Q: The target is a peptidase metallopeptidase domain-containing protein from unclassified Gemmatimonadota.

Target sequence: MKRALLGLALLAVACEPTAPVRDCGGCTYDFADTIPPDTVLVFHWPAARLPVRIFADPRGAMPTLVSLGIAAWEGQFLYGEFSGVRVTDSSQADVIFLWQALPPPDVPPDTVGPVPACDGATTNPSVVFADSSANVLHVTLSATTGYTDAKVSACLRRVAIHELGHALGLLKHSPYGADIMNATPTVTTPAAEDRRTIELLYHTRATVAPPPR

Starting minibinder: MRAFPSPFPDSVEDFEAQIRFIETLMKEVIEEGEEDYEKTYKLLEQELEEVKKQMEEFEKKKKAQ

Structure prediction before any mutation:
Amino acid sequence: MKRALLGLALLAVACEPTAPVRDCGGCTYDFADTIPPDTVLVFHWPAARLPVRIFADPRGAMPTLVSLGIAAWEGQFLYGEFSGVRVTDSSQADVIFLWQALPPPDVPPDTVGPVPACDGATTNPSVVFADSSANVLHVTLSATTGYTDAKVSACLRRVAIHELGHALGLLKHSPYGADIMNATPTVTTPAAEDRRTIELLYHTRATVAPPPR
Amino acid sequence: MRAFPSPFPDSVEDFEAQIRFIETLMKEVIEEGEEDYEKTYKLLEQELEEVKKQMEEFEKKKKAQ
Repeated sequence: MKRALLGLALLAVACEPTAPVRDCGGCTYDFADTIPPDTVLVFHWPAARLPVRIFADPRGAMPTLVSLGIAAWEGQFLYGEFSGVRVTDSSQADVIFLWQALPPPDVPPDTVGPVPACDGATTNPSVVFADSSANVLHVTLSATTGYTDAKVSACLRRVAIHELGHALGLLKHSPYGADIMNATPTVTTPAAEDRRTIELLYHTRATVAPPPR
Repeated sequence: MRAFPSPFPDSVEDFEAQIRFIETLMKEVIEEGEEDYEKTYKLLEQELEEVKKQMEEFEKKKKAQ
């Protein structure tokens, strides 16, 4: 009995060192904001603030990007810990998606690789709601001049979902290359690590929260 | 590139650019072949119909002037 169990333990150890290194399927990553020297801020929408109200300019494709983002993140929860709804009045919004025509990013001379077809930014929820001076988050999307419609639309789909993840409280990036919350997303669907991380976040006590409506 | 025209669409061209954007996304969803692509595709169809409705309303309003 003991020799058989030892044999099984040795076999398991031997398999681990010789296997190809894989992305950690099902791991979680950091979602908290860290303010030096030692302050840790955790943000997510409380149940009392659901559904999260999301506005985008109602003309054209911006509302479509919001709908895609809502569907992608709602799909990660079994118990409705997040729900979102589009609103047509920006004064009622918790999150506003903005279009901003920006020049191409300033690329350092030693940078290798193409300029991205689009970009995005999300106001930091842990800053906005810690101060109580503002009650709305902004997600800004932009497109780089000179790219084809196909490249811009593919980029904006990935980035809109990614940036909404920030607005939901994923305040850091995934270290895993196939995750939607990677700093440079290459996918259009949250991966297992994204799902597990946002599930963990929404079951973690928030230290920063939006005020009551 | 004109994925997102001015805050107020001022022409049929502006609406047509938005329609092309959504149609491009619909093509992408099919080409990716993800297991649950049909749900995303149906969502995009609904969004496409909404933009087409907005274009029709714009054209009616322009005719009434």

A: The structures are computer models, and every effect on binding is predicted from them rather than measured.

Q: The first step is P9Y with V29P. Binder loop residue Pro9 rests against target Arg59, and Val29 in helix 1 grazes target Arg157. Is the variant predicted to bind more tightly than the start?

A: No; predicted binding is far weaker, and no reliable pose emerges. Proline may disrupt helix 1, though the edits are not tested separately.

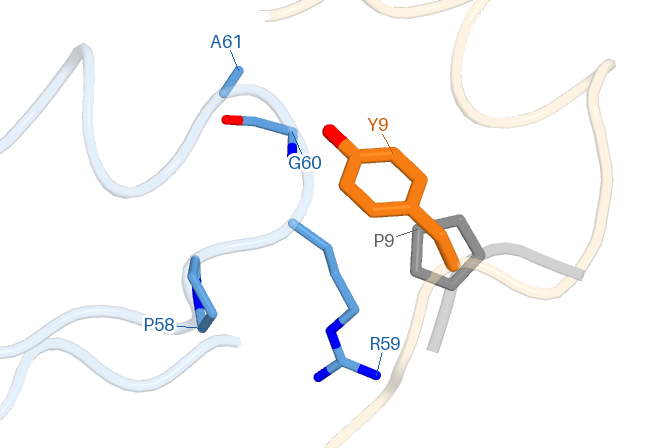
P9Y laid onto the earlier pose near target Pro58 and Arg59, with the old side chain gray, the new one orange and target residues blue. In every panel, a dashed line is a polar contact in that particular model; the discussion ignores those that don't recur across predictions.

Q: Next come P5T, Q18H and E28D. Binder Pro5 has no stable contact, Gln18 hydrogen-bonds to the target's Gly60 backbone, and Glu28 meets target Ala154 and forms a salt bridge with Arg157. How would you describe the predicted impact?

A: Positive, most likely, so all three carry forward. His18 lies against target Ala61 and Pro63 and hydrogen-bonds to Thr64. The pose shifts, binder Asp28 and Glu32 lack the earlier bridges to Arg157, and Phe4 leaves target Leu156. Histidine's ring, offering both packing and hydrogen bonding, may outweigh those losses.

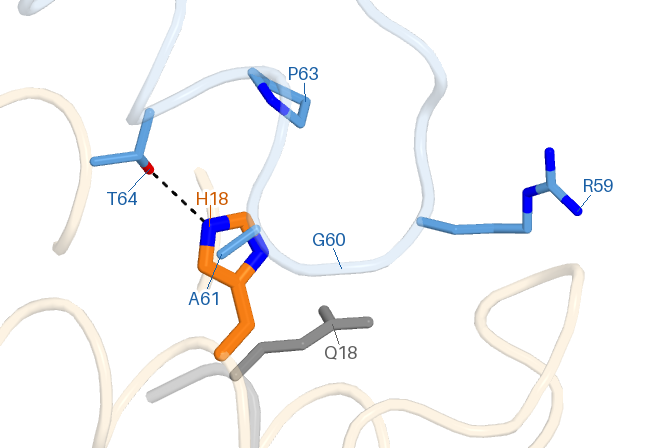
Q18H beside target Ala61, Pro63 and Thr64.

Q: Binder Phe21 contacts target Ala61, Leu65, Ser153 and Leu156, Thr24 meets Ala150, and Leu43 in helix 2 meets Ser67 and Leu68. True or false: F21I, T24M and L43M together change binding very little.

A: False; predicted binding deteriorates. Ile21 loses target Leu65 and Leu156, Met24 adds Asp149, and Met43 keeps the same partners. The pose also shifts, so no single cause stands out.

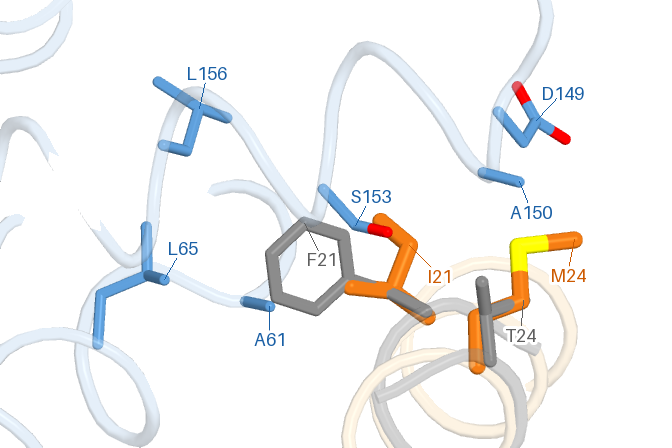
F21I and T24M near target Ala61, Leu65, Ala150 and Leu156.

Q: Binder Phe8 brushes target Arg59, while Leu43 sits against target Ser67 and Leu68. True or false: F8W with L43F would outperform the best design so far.

A: False, it is expected to underperform badly. There is no dependable pose, perhaps because one or both larger rings are hard to accommodate.

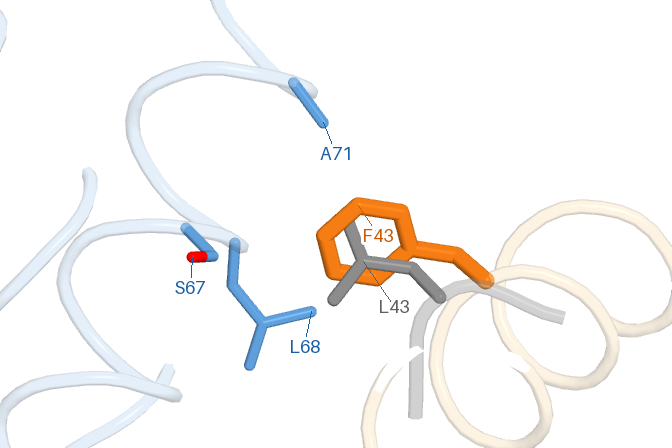
L43F beside target Ser67, Leu68 and Ala71.

Q: Binder loop residues Phe4 and Pro7 currently make no lasting target contact. Up, down, or flat: binding after F4M and P7F?

A: Flat, in the prediction, so neither is kept. The pose shifts, but Met4 stays unengaged and Phe7 only skims target Pro58, probably burying little extra surface.

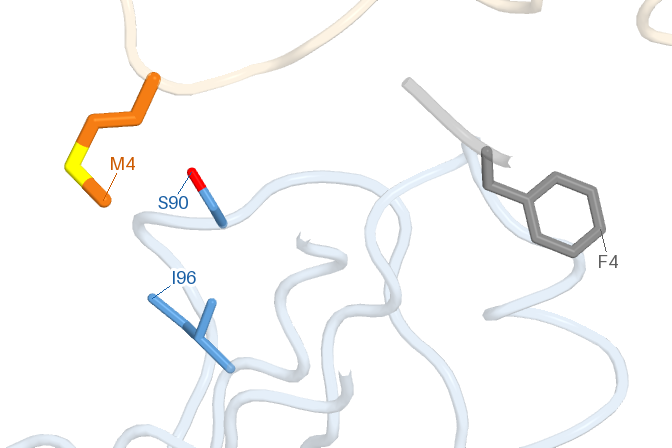
F4M near target Ser90 and Ile96, with the old binder laid onto the new pose.

Q: Evaluate R2Y, L25P and L43I. Binder Arg2 has no regular partner, Leu25 rests on target Ser153 and Arg157, and Leu43 on target Ser67 and Leu68.

A: The variant is predicted to fall far below the best design so far, with no trustworthy pose. Proline cannot donate a backbone hydrogen bond, so a distorted helix 1 is plausible, though unproven.

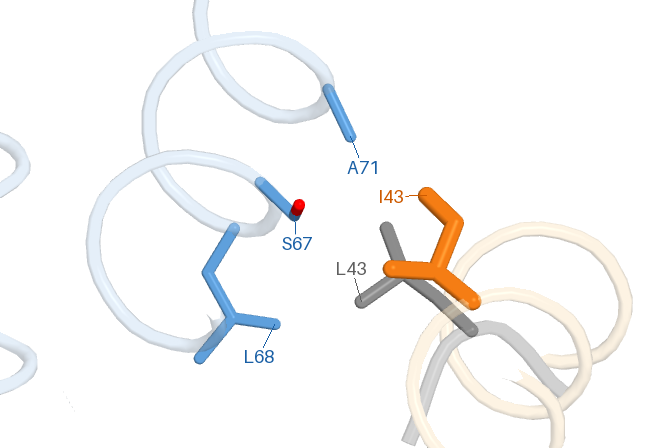
L43I near target Ser67, Leu68 and Ala71.

Q: Binder Leu43 and Leu44 both touch target Leu68, and Leu43 also meets Ser67. Does the variant with L43H and L44F bind more tightly?

A: No; computed binding is much weaker, and the binder's placement is uncertain. A polar ring beside a bulky one may suit the surface around target Leu68 poorly.

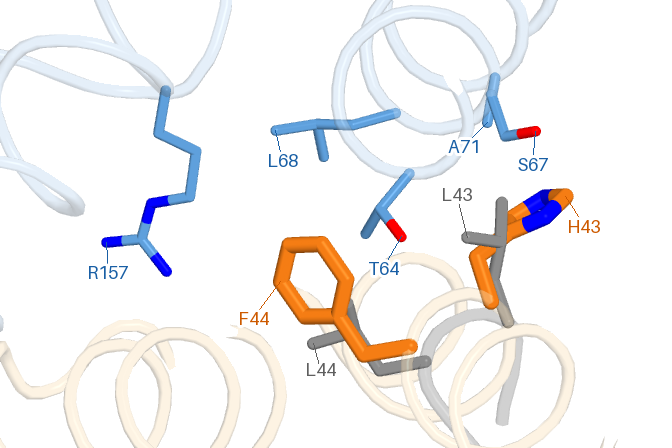
L43H and L44F around target Ser67, Leu68 and Ala71.

Q: What is the impact of F4P, S6G and I22V? Binder Phe4 and Ser6 lack stable contacts, and Ile22 in helix 1 touches target Thr64.

A: Negligible, by the prediction, and none is kept. Pro4 reaches target Phe55, Gly6 stays unengaged, and Val22 retains Thr64, which suggests that the smaller side chain suffices there.

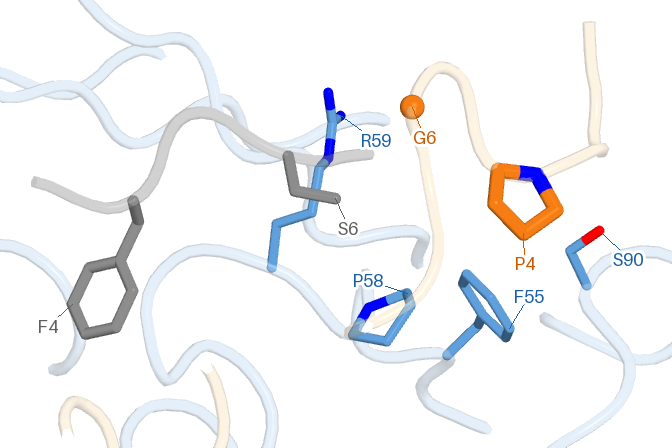
F4P and S6G near target Phe55 and Ser90, with the old binder laid onto the new pose.

Q: Binder Thr24 touches target Ala150, while Arg2 and Glu32 have no steady partners. True or false: R2S, T24L and E32D change binding very little.

A: False; predicted binding improves, and all three carry forward. Leu24 spans target Thr148, Ala150 and Ser153, while Ser2 and Asp32 stay unengaged. A longer nonpolar side chain covering these small residues is the likeliest explanation, although it is not isolated.

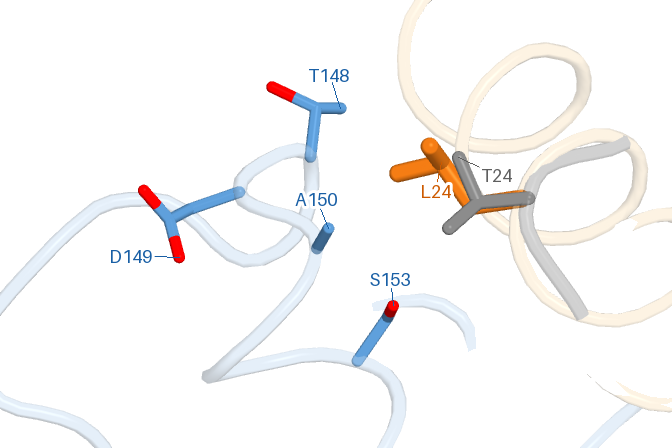
T24L beside target Thr148, Ala150 and Ser153.

Q: Binder Arg20 leans on target Thr148, and Asp36 and Gln54 have no persistent contacts. True or false: R20Y, D36N and Q54L would outperform the best design so far.

A: False, the two are predicted to tie, so the edits are dropped. Tyr20 keeps Thr148 and the other two find no partner. Binder Phe21 loses target Leu156 and Leu24 loses Ser153, apparently at little net cost.

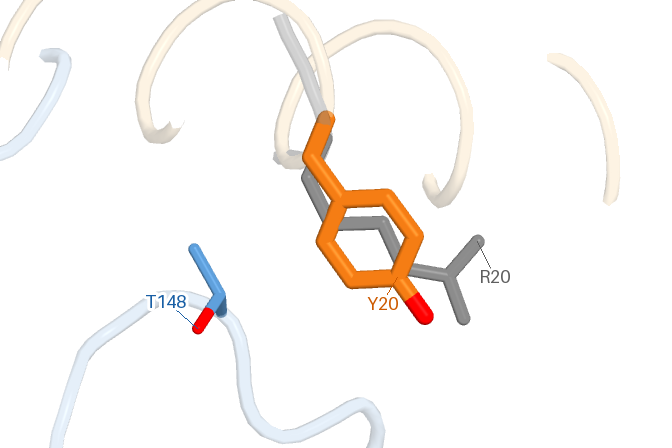
R20Y beside target Thr148.

Q: Binder Phe4 now touches target Phe55 and Leu98, and Arg20 touches Thr148. Binder Glu47 in helix 2 hydrogen-bonds to target Thr64 and Ser67 and pairs with Arg86. Up, down, or flat after F4V, R20S and E47T?

A: Down sharply in the prediction, without a reliable pose. Threonine lacks glutamate's charge and reach, which may undo that polar network, but the other two side chains shrink as well.

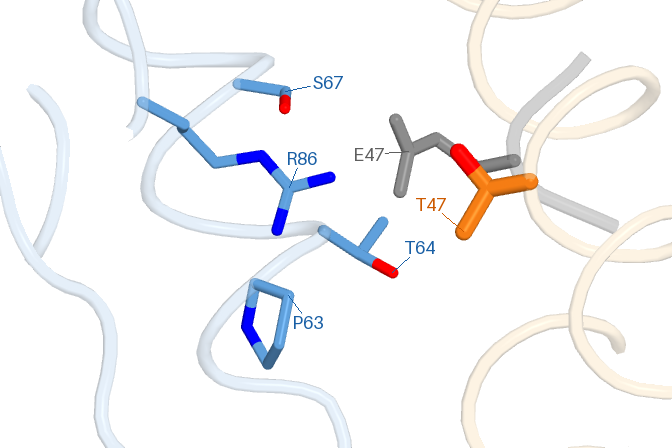
E47T near target Thr64, Ser67 and Arg86.

Q: Evaluate F4G with L25F. Binder Phe4 lies against target Phe55 and Leu98, and Leu25 against target Ser153 and Arg157.

A: It is expected to underperform by a wide margin. Phe25 adds target Thr64, Leu65 and Leu68, but Gly4 only grazes Asp57 and Arg59, and binder Leu24 loses Thr148. Lost loop packing or crowding by the new ring could outweigh the added contacts.

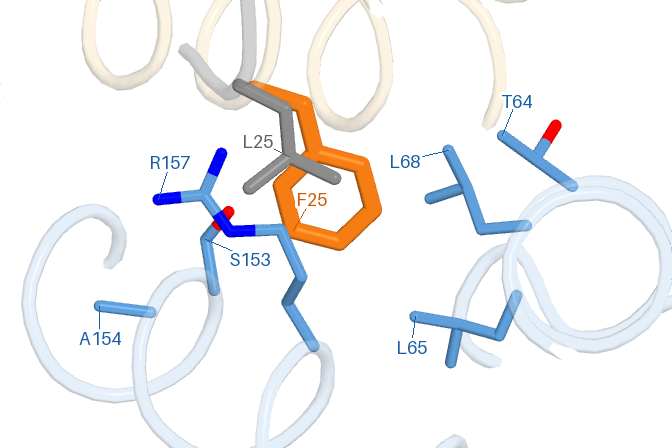
L25F among target Thr64, Leu65, Leu68, Ser153 and Arg157.

Q: Binder Phe21 contacts target Ala61, Leu65, Tyr147, Ser153 and Leu156, while Leu43 and Leu44 share target Leu68. Do F21V, L43V and L44A tighten binding?

A: No, predicted binding is essentially unchanged, and they are not kept. Val21 meets target Ala61, Tyr147 and Thr148, Val43 holds Ser67 and Leu68, and Ala44 scarcely reaches Leu68. The contacts do not explain why so much trimming is tolerated.

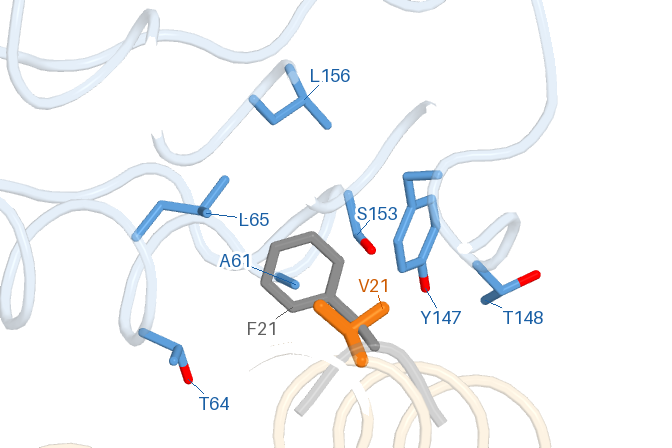
F21V near target Ala61, Leu65, Tyr147 and Thr148.

Q: How would you describe the impact of A3F, F8K and A17N? Binder Ala3 and Phe8 lack firm contacts, and Ala17 in helix 1 touches target Tyr147.

A: Most likely negligible, as modelled, so the design stays as it is. Asn17 adds target Thr148 and Lys8 brushes Pro58, while binder Leu24 loses Ser153. These small changes may cancel.

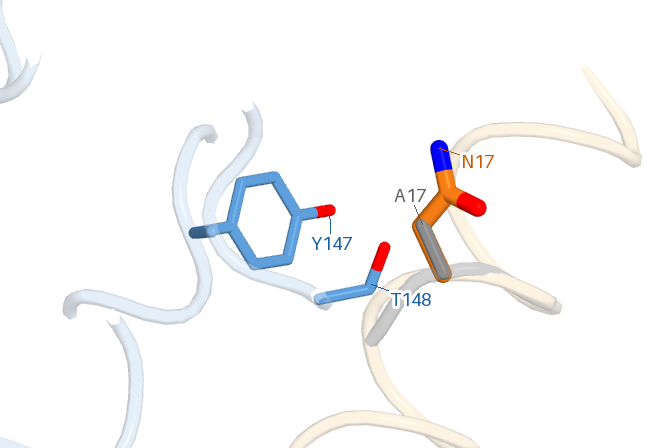
A17N beside target Tyr147 and Thr148.

Q: Binder Pro9 just reaches target Pro58, and Arg20 rests on target Thr148. True or false: P9I with R20Y changes binding very little.

A: False; computed binding improves, and both carry forward. Ile9 settles against Pro58 and Tyr20 keeps Thr148. Binder Pro7 gains target Phe55 and Asp57, and Ser6 hydrogen-bonds to target Ser90, though some helix contacts lapse. Since R20Y also appears in an earlier tie, a loop better seated by Ile9 is the likelier cause.

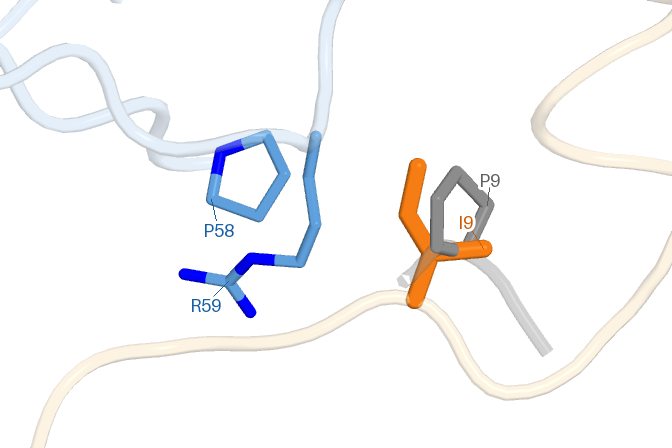
P9I beside target Pro58 and Arg59.

Q: Binder Asp14 skims target Tyr147, while Phe58 and Lys61 in its second helix have no stable contacts. True or false: D14Q, F58A and K61R would outperform the best design so far.

A: False, the variant is predicted to underperform. Gln14 hydrogen-bonds to the target's Pro58 backbone, and binder Asp32 pairs with target Arg157. However, binder Ser6 and Pro7 lose their newly gained contacts, which may matter more.

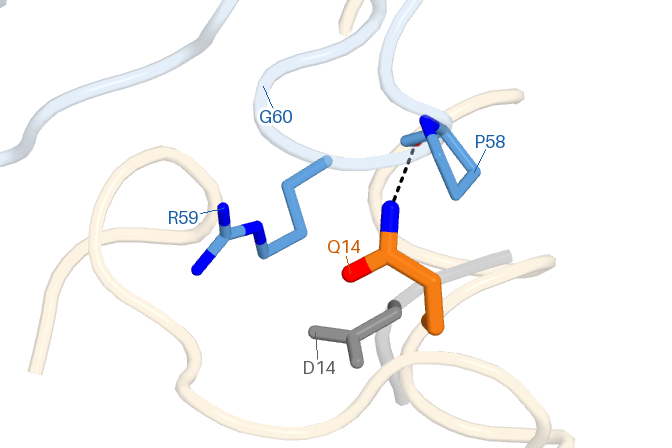
D14Q near target Pro58, Arg59 and Gly60.

Q: Binder Phe8 grazes target Pro58 and Arg59, Glu34 pairs with target Arg157, and Glu47 engages target Thr64, Ser67 and Arg86. Up, down, or flat after F8V, E34F and E47D?

A: Far down, in the prediction. Val8 and Phe34 find no partners, and the shorter Asp47 bonds with Thr64 and Arg86 but misses Ser67. The pose shifts, costing helix 1 packing on target Thr64, Tyr147 and Thr148. These losses probably outweigh a new bridge from binder Asp28 to Arg157.

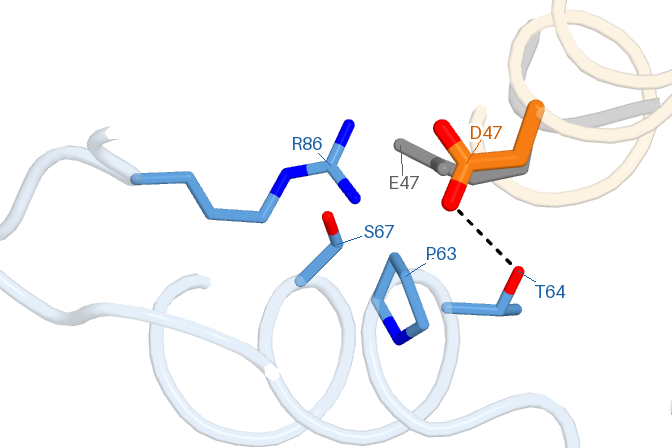
E47D near target Thr64, Ser67 and Arg86.

Q: Evaluate P7Y with D14Q. Binder Pro7 contacts target Phe55, Asp57, Pro58 and Arg59, and Asp14 lightly touches target Tyr147.

A: It is predicted to match the best design so far, and is not kept. Tyr7 trades target Arg59 for Leu98, and Gln14 makes only glancing contacts. Binder Ile9 gains Arg59, while Phe4 loses target Ile96 and Leu98 and Ser6 loses its hydrogen bond. The loop seems merely to redistribute its contacts.

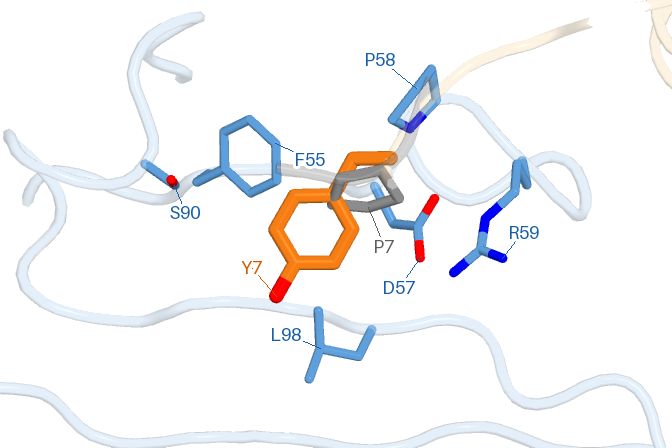
P7Y among target Phe55, Asp57, Pro58 and Leu98.

Q: Which design comes out best overall?

A: The one carrying R2S, P5T, P9I, Q18H, R20Y, T24L, E28D and E32D. It is predicted to bind far better than the start, with a confidently modelled interface.

Its sequence: MSAFTSPFIDSVEDFEAHIYFIELLMKDVIEDGEEDYEKTYKLLEQELEEVKKQMEEFEKKKKAQ

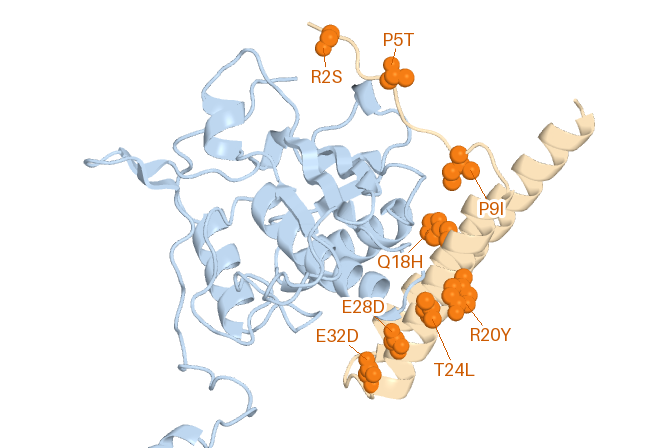
The final complex, with the target pale blue, the binder pale orange and side chains that differ from the start as orange spheres.

Q: What does this target want from a binder?

A: The predictions favor broad nonpolar packing with a few polar anchors. In binder helix 1, that means a hydrogen-bonding His18 at target Thr64, and leucines at 24 and 25 along the target surface from Thr148 to Arg157. Binder Phe21 packs widely, although a variant with valine there ties. In the binder's opening loop, they favor nonpolar Phe4, Pro7 and Ile9 over target Ile96, Leu98, Phe55 and Pro58.

In binder helix 2, they favor aliphatic side chains at 43 and 44 by target Leu68, and the long, acidic Glu47 reaching both target Ser67 and Arg86. They disfavor variants with proline inside helix 1, rings at 43 and 44, or a shorter side chain at 47. Because every step combines edits, these preferences for individual positions remain inferences.